# Recognition of an LprI-like domain by a minibinder

The target is a lysozyme inhibitor LprI-like N-terminal domain-containing protein from Burkholderiales.

Target sequence: MKSWIIAAACCTVATAWAGPTCEGLRTEFDTMACLHRIYQEAEQGLGTRYQELVSLLDADGRKRLRGGQLAWLKSRNTSCSQRKGTSTLIDPRCMAEVTTARTQWLQERIGECRGAAGCLNDRL

Starting binder, the first template: MINNDDKKKGLVLFPNGKEYAWILDKDSGNVDYRPLEGDDEESEEEEKEFKKAAEEIKKEFLQ

The two are predicted to dock like this:
Amino acid sequence: MKSWIIAAACCTVATAWAGPTCEGLRTEFDTMACLHRIYQEAEQGLGTRYQELVSLLDADGRKRLRGGQLAWLKSRNTSCSQRKGTSTLIDPRCMAEVTTARTQWLQERIGECRGAAGCLNDRL
Amino acid sequence: MINNDDKKKGLVLFPNGKEYAWILDKDSGNVDYRPLEGDDEESEEEEKEFKKAAEEIKKEFLQ
């Protein structure tokens, strides 16, 4: 018998490399905790990419980026959360998805700054 | 009743900075909470905030 069974175990390891999904968990609470972790990781990635882009921009670009980021945060919080009295209800899937999309936008701007075109402040 | 799963569960951030998962139990009409980290022991003030949040969630999602 060839190592066909070992190849199946390697597929299991490759699934782990794709990162955890929130599917197939035992409870709704486990699903919410999983989504919260993904949302937190997305926010860390956002912060990292934002600071990286800040480091590549001139003063005008940094001012434009800051203004756009503040507006984006307000829009995300309006779309993905809702104030209820003194507490805030949060949709963690919405937070993760919207934050990941913004991080991808930042990555695209970083790529432009490092490419032949250079930073394009009007795209901020 | 409208069966919108995304509207009957989520996270809640309380004024003390703690985050909980919340689930609306459609059968009982109660909102269940569970901390995302740490134990679920809560102070008297946290219990008061849970009751307020639960009533708001029930009003919005139970009709």

All structures and binding changes described here are computed predictions, not experimental observations.

## The target's Phe29, Lys84 and neighbouring strand

The first trial is Asp32Ala + Glu60Met. The binder's Asp32 rests on target Phe29, and Glu60 forms a salt bridge with target Lys84. The bottom line is no predicted change in binding, so the template stays. Ala32 still meets Phe29, while Met60 lies against target Leu89. The salt bridge may be dispensable, or the new packing may offset its loss.

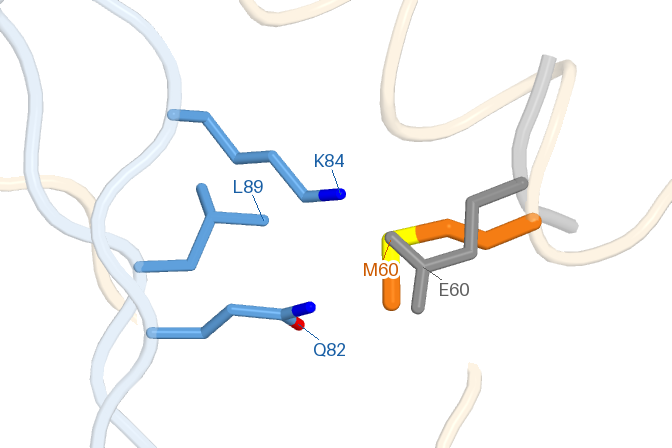
Glu60Met near target Gln82, Lys84 and Leu89, with the old side chain gray, the new one orange and target residues blue. Here and below, any dashes link polar atoms that lie close in one sampled model; the description keeps to bonds found in a majority of the models.

Gly10Pro + Ile23Val + Glu60Gln alters a glycine that grazes target Met32, Ile90 and Pro92, an isoleucine lying on target Glu28 and Phe29, and the same salt bridge. In predicted binding, the template has a large advantage. The variant has no reliable placement. Proline is a plausible culprit, since it lacks a backbone NH and suits strands poorly, but this trial does not isolate it.

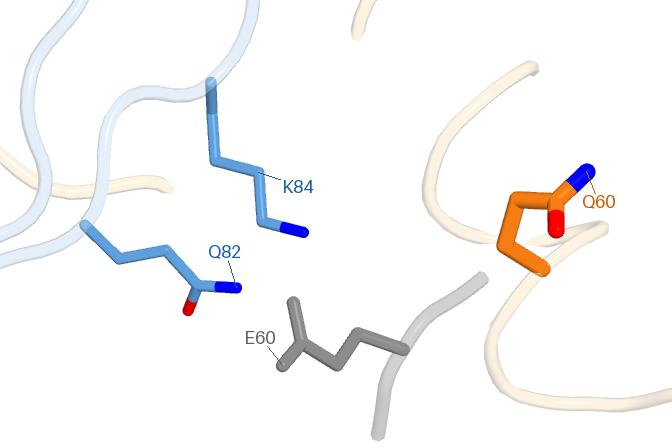
Glu60Gln, overlaid on the template's pose, beside target Gln82 and Lys84.

Val12Glu + Leu36Asn replaces the binder side chains covering target Leu89 and target Ala33 and His36, respectively. In short, binding is likely to be far worse. No dependable complex emerges. Both substitutions put polar groups where hydrocarbon packed, and either could make burial costly.

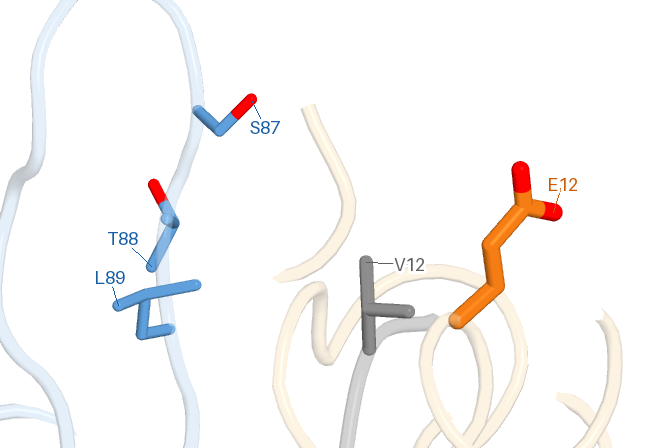
Val12Glu near target Ser87, Thr88 and Leu89.

Next comes Val12Ile + Leu13Arg + Glu19Arg. Val12 sits on target Leu89, Leu13 pairs its backbone with target Thr88, and Glu19 hydrogen-bonds to target His36. With these substitutions, the binder's modelled hold loosens greatly. The pose is again uncertain. Two long, charged arginines might disturb the strand pairing and the histidine's surroundings, though Ile12 may share the blame.

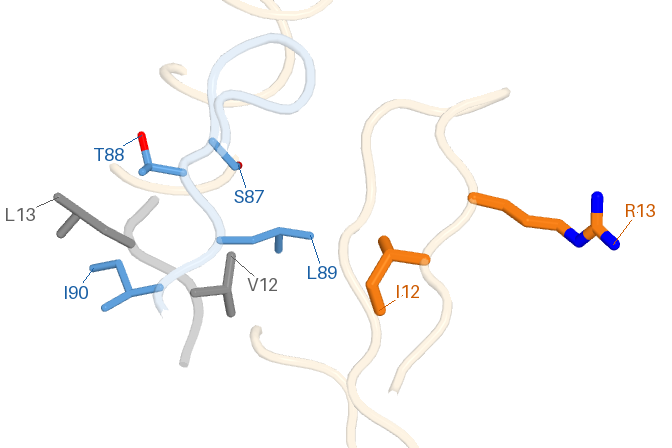
Val12Ile and Leu13Arg, overlaid on the template's pose, along target Ser87, Thr88, Leu89 and Ile90.

Asp32Glu + Glu60Gln returns to the residues facing target Phe29 and Lys84. Once it is made, the binder is expected to grip more tightly, and this variant becomes the template. Glu32 keeps the Phe29 contact, while Gln60 hydrogen-bonds to target Gln82 and Lys84. An amide both donates and accepts hydrogen bonds, which may suit this pair, although the longer Glu32 could also contribute.

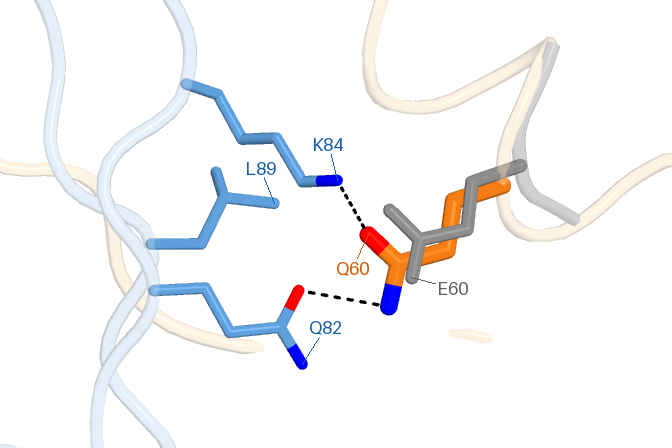
Glu60Gln with target Gln82, Lys84 and Leu89.

In Tyr33Met + Glu56Ile + Ile57Val, the outgoing tyrosine skims target Phe29, while the two helix residues lean on target Lys84 and Leu89, respectively. The predicted result is poorer binding, and the template stands. Met33 and Ile56 preserve their predecessors' contacts, but Val57 scarcely reaches Leu89. Binder Phe14 also leaves target Ser87, while binder Leu11 gains target Ile90. Thinner cover over Leu89 is one possible cause.

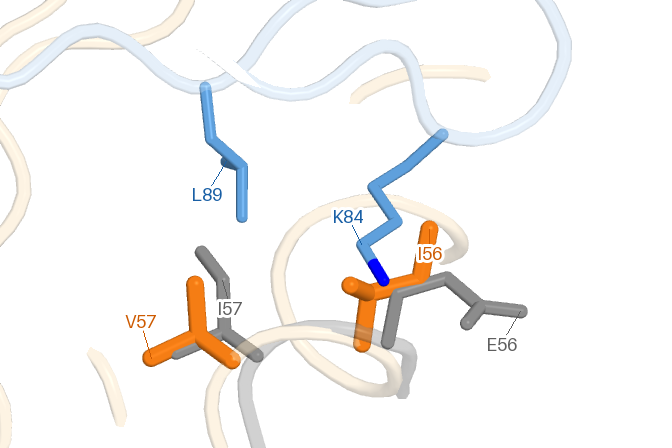
Glu56Ile and Ile57Val facing target Lys84 and Leu89.

## The binder's N-terminus and the surface around target Met32

Asn3His changes a loop residue with no lasting target contact. Against the template, computed binding is a tie, and Asn3 stays. Histidine finds no steady partner either, which probably explains the indifference.

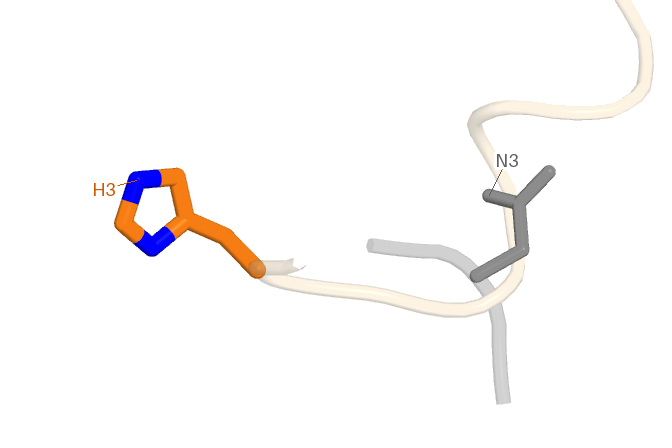
Asn3His, with the old binder overlaid on the new pose and no target residue close enough to draw.

Lys9Met replaces a first-strand lysine that packs against target Glu28 and Met32 and forms a salt bridge with the glutamate. The short version is likely better binding, and Met9 is carried forward. Methionine keeps both packing contacts without the charge. Binder Met1 now also settles on target Leu89 and Ile90 and makes a backbone hydrogen bond to target Asp91. A nonpolar neighbour for Met32 and an anchored terminus seem to outweigh the lost ion pair.

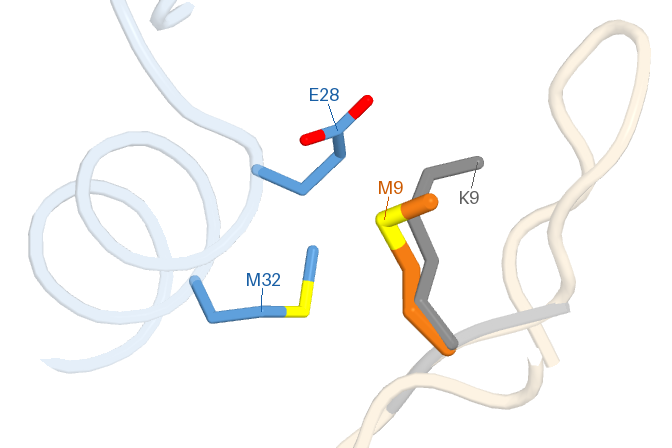
Lys9Met against target Glu28 and Met32.

Ile2Thr + Ala53Tyr changes an isoleucine nestled against target Met32, Pro92 and Arg93, and a helix alanine with no steady target contact. The predicted hold on the target loosens sharply. No trustworthy pose remains to inspect. Threonine may be too polar for that patch, or the much larger tyrosine may crowd its surroundings.

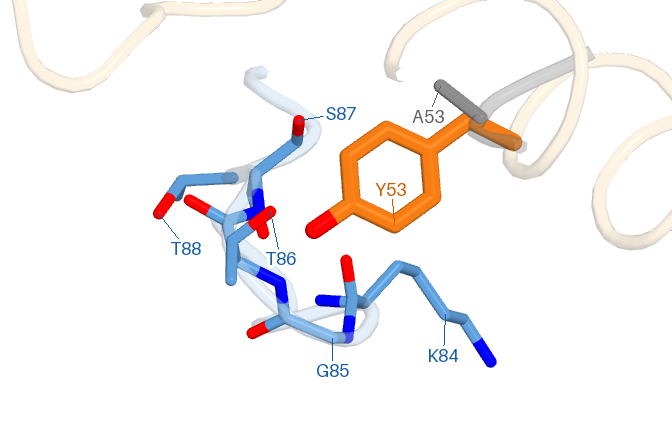
Ala53Tyr, overlaid on the template's pose, near target Lys84, Gly85, Thr86, Ser87 and Thr88.

Ile2Val + Trp22Phe + Asp27Lys alters the same isoleucine, a tryptophan now only brushing target Leu89, and a loop aspartate without a regular partner. The variant is expected to grip more loosely than the template and is set aside. Val2 retains only target Met32, Phe22 brushes Leu89, and Lys27 stays unengaged. Binder Leu11 gains target Ile90 as Phe14 loses target Ser87. The cost may lie in the combination, including the charge reversal, and cannot be assigned to one residue.

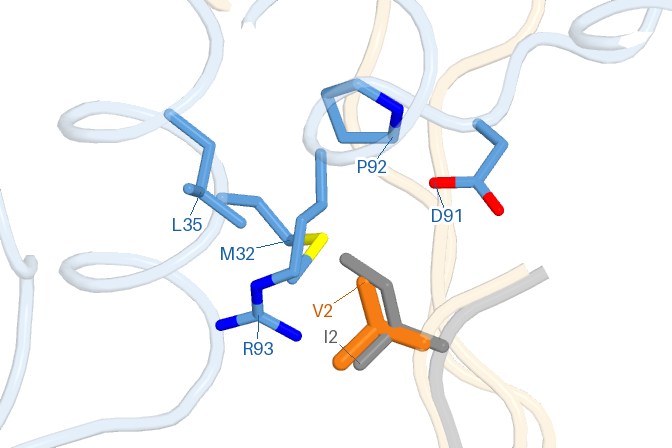
Ile2Val near target Met32, Leu35, Pro92 and Arg93.

Gly10Pro + Leu36Phe revisits the glycine beside target Met32, Ile90 and Pro92, together with the leucine on target His36. The upshot is much poorer predicted binding. The variant cannot be placed with confidence. Pro10 has now accompanied this result twice with different partners, suggesting that it distorts the first strand, though Phe36 could add to the damage.

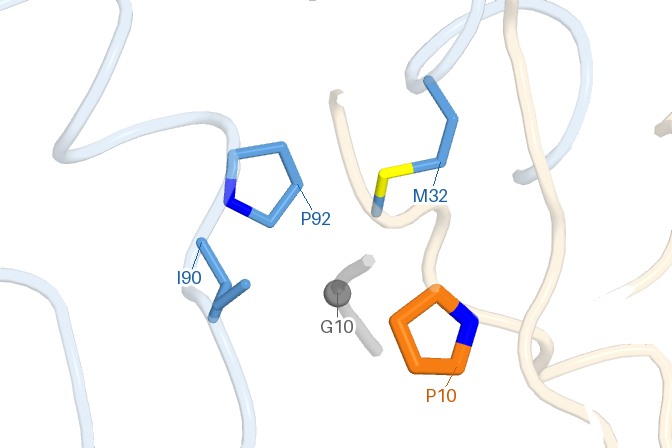
Gly10Pro beside target Met32, Ile90 and Pro92.

Ile23Val, alone this time, trims the side chain on target Glu28 and Phe29. Variant and template are level in predicted binding, so Ile23 remains. Valine preserves both contacts and is also a β-branched residue suited to strands. It is therefore an unlikely cause of the second trial's loss.

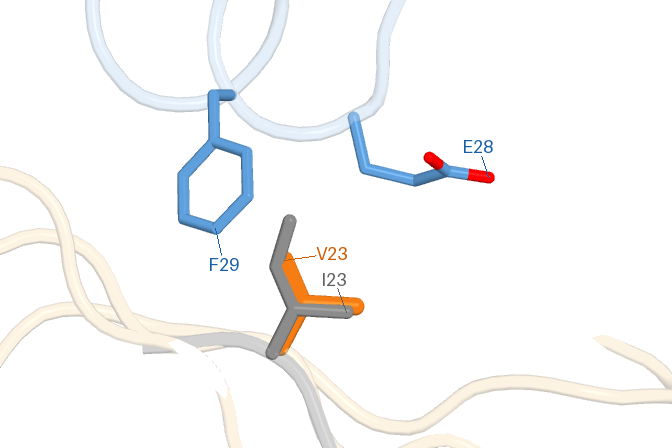
Ile23Val over target Glu28 and Phe29.

Ile2Trp enlarges the residue that meets target Met32, Pro92 and Arg93. In brief, binding is likely worse, and isoleucine is kept. Tryptophan holds on to Met32 and Arg93 and reaches target Leu35, but gives up Pro92. Its broad, rigid ring probably fits this patch less well than a compact aliphatic group.

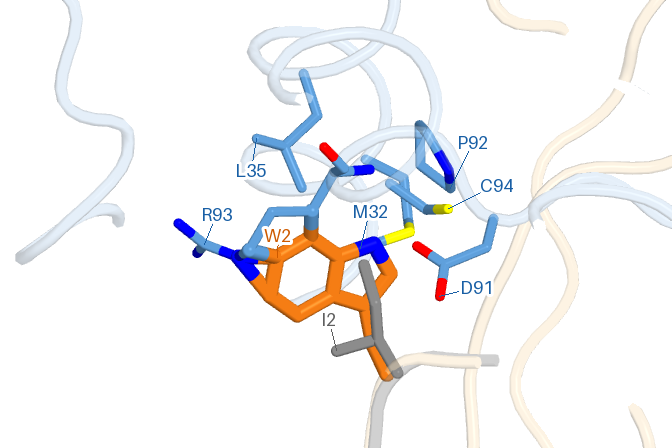
Ile2Trp among target Met32, Leu35, Pro92 and Arg93.

## The surroundings of target His36 and Leu89

In Tyr33Phe + Leu36Val + Phe50Leu, the original tyrosine grazes target Phe29, the leucine packs against target His36, and the helix phenylalanine has no persistent target contact. With these substitutions the modelled hold tightens, and all three enter the template. Each new residue touches the target much as its predecessor did, so the contacts do not explain the gain. Better packing within the binder is one possibility.

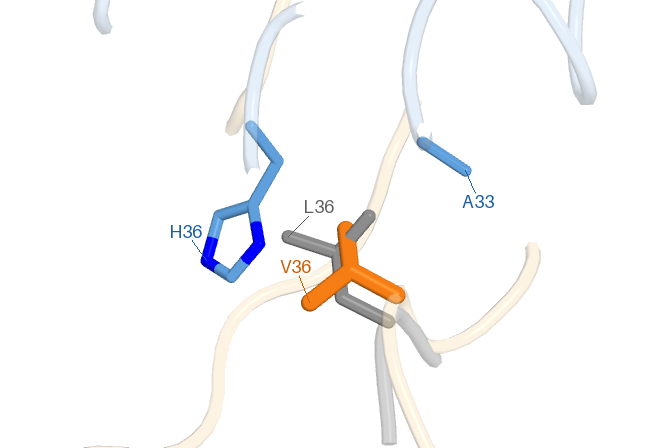
Leu36Val beside target Ala33 and His36.

Gly10Leu adds a side chain where the binder only skims target Met32, Ile90 and Pro92. Once it is made, the predicted grip is looser than the template's, and glycine stays. Leu10 packs against target Leu89, and binder Leu11 gains Met32 and Ile90, but binder Met1 loses its packing on target Leu89, Ile90 and Asp91. Leucine appears to compete with the terminus for space that glycine leaves open.

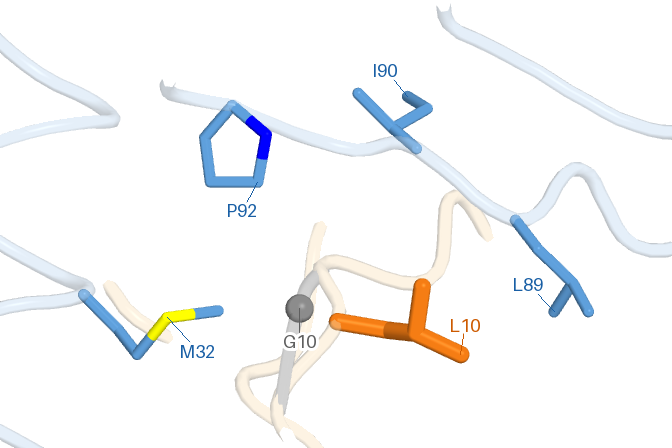
Gly10Leu among target Met32, Leu89, Ile90 and Pro92.

Trp22Phe, now on its own, shrinks the ring at the fringe of target Leu89. On balance, computed binding is unaffected, and the template is retained. Phe22 makes the same glancing contact, and binder Phe61 comes to rest on Leu89. Either aromatic residue seems adequate at position 22.

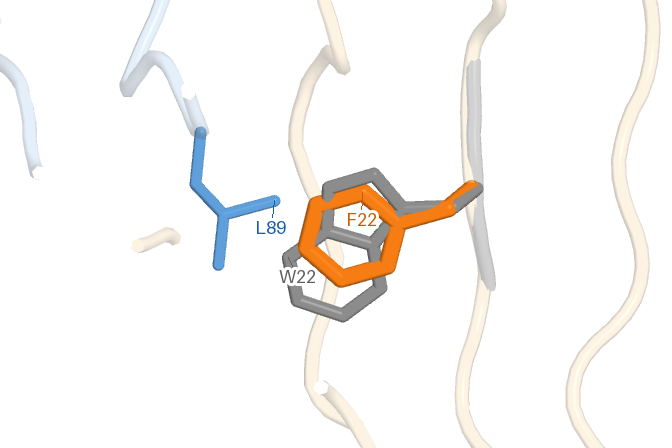
Trp22Phe near target Leu89.

Glu19Leu replaces the glutamate that hydrogen-bonds to target His36. The predicted comparison is a draw, so Glu19 stays. Leu19 packs against the histidine, while binder Glu37 forms hydrogen bonds to target His36 and Gln40, and binder Ile2 slips off target Met32. The second glutamate may compensate for the first.

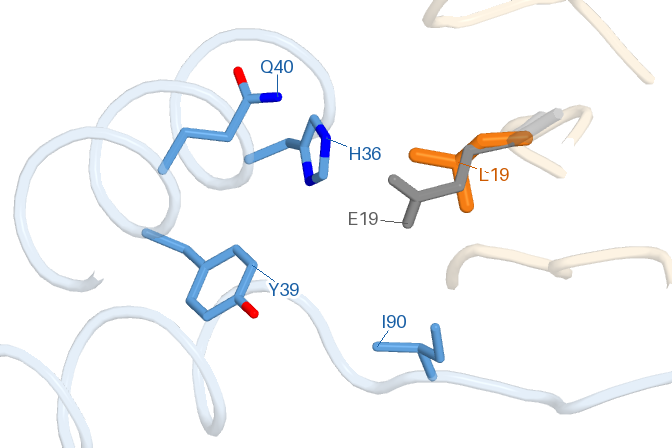
Glu19Leu near target His36, Tyr39, Gln40 and Ile90.

Ile2Val + Phe14Leu + Lys18Arg changes the isoleucine on target Met32, Pro92 and Arg93, the phenylalanine on target Ser87, and a lysine with no stable target contact. In sum, binding is likely unchanged, and the template stands. Val2 keeps only Met32, Leu14 lightly touches target Thr86 and Ser87, and Arg18 remains free. Binder Glu56 gains target Lys84, while Met1 loses target Ile90 and Lys7 loses target Glu28. Valine is thus tolerable here, which argues against blaming it alone for the earlier loss.

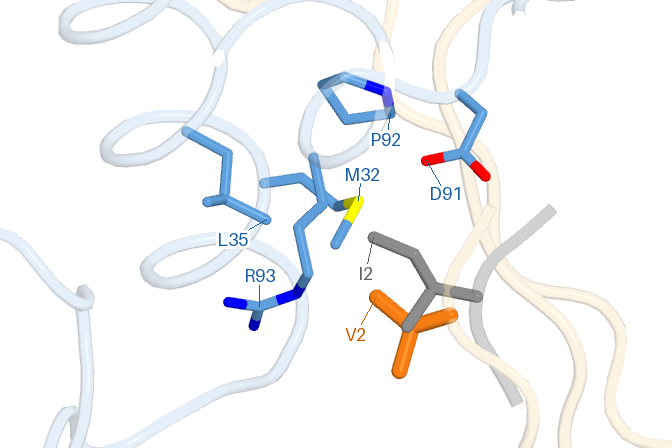
Ile2Val near target Met32, Leu35, Pro92 and Arg93.

## The interface as a whole

The best design carries Lys9Met + Asp32Glu + Tyr33Phe + Leu36Val + Phe50Leu + Glu60Gln. It has a confidently modelled interface and is predicted to bind far better than the starting binder.

Final binder: MINNDDKKMGLVLFPNGKEYAWILDKDSGNVEFRPVEGDDEESEEEEKELKKAAEEIKKQFLQ

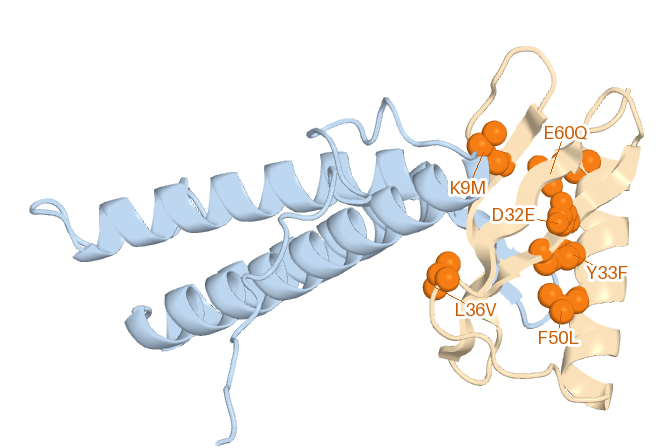
The final complex, with the target pale blue, the binder pale orange and side chains that differ from the start as orange spheres.

The predictions favor a binder whose first strand pairs with the target's, through backbone hydrogen bonds from Leu11 to target Ile90 and from Leu13 to target Thr88. Nonpolar side chains surround this pairing: Met1, Val12 and Ile57 cover target Leu89, and Gly10 appears to leave room for the terminus.

On the target's helical face, they favor methionine over lysine at binder position 9, a compact aliphatic residue at 2, and isoleucine or valine at 23, alongside Ala21 on target Phe29 and Met32. Target His36 accepts glutamate or leucine at binder position 19. Val36 against that histidine and Gln60 against target Gln82 and Lys84 both belong to the preferred design, though neither is tested alone. Neither original salt bridge appears necessary.

The clearest things to avoid are leucine at binder position 10 and tryptophan at 2. Combined substitutions also warn against proline at 10, charged residues at 12 or 13, small polar residues at 2 or 36, arginine at 19 and a bulky ring at 53.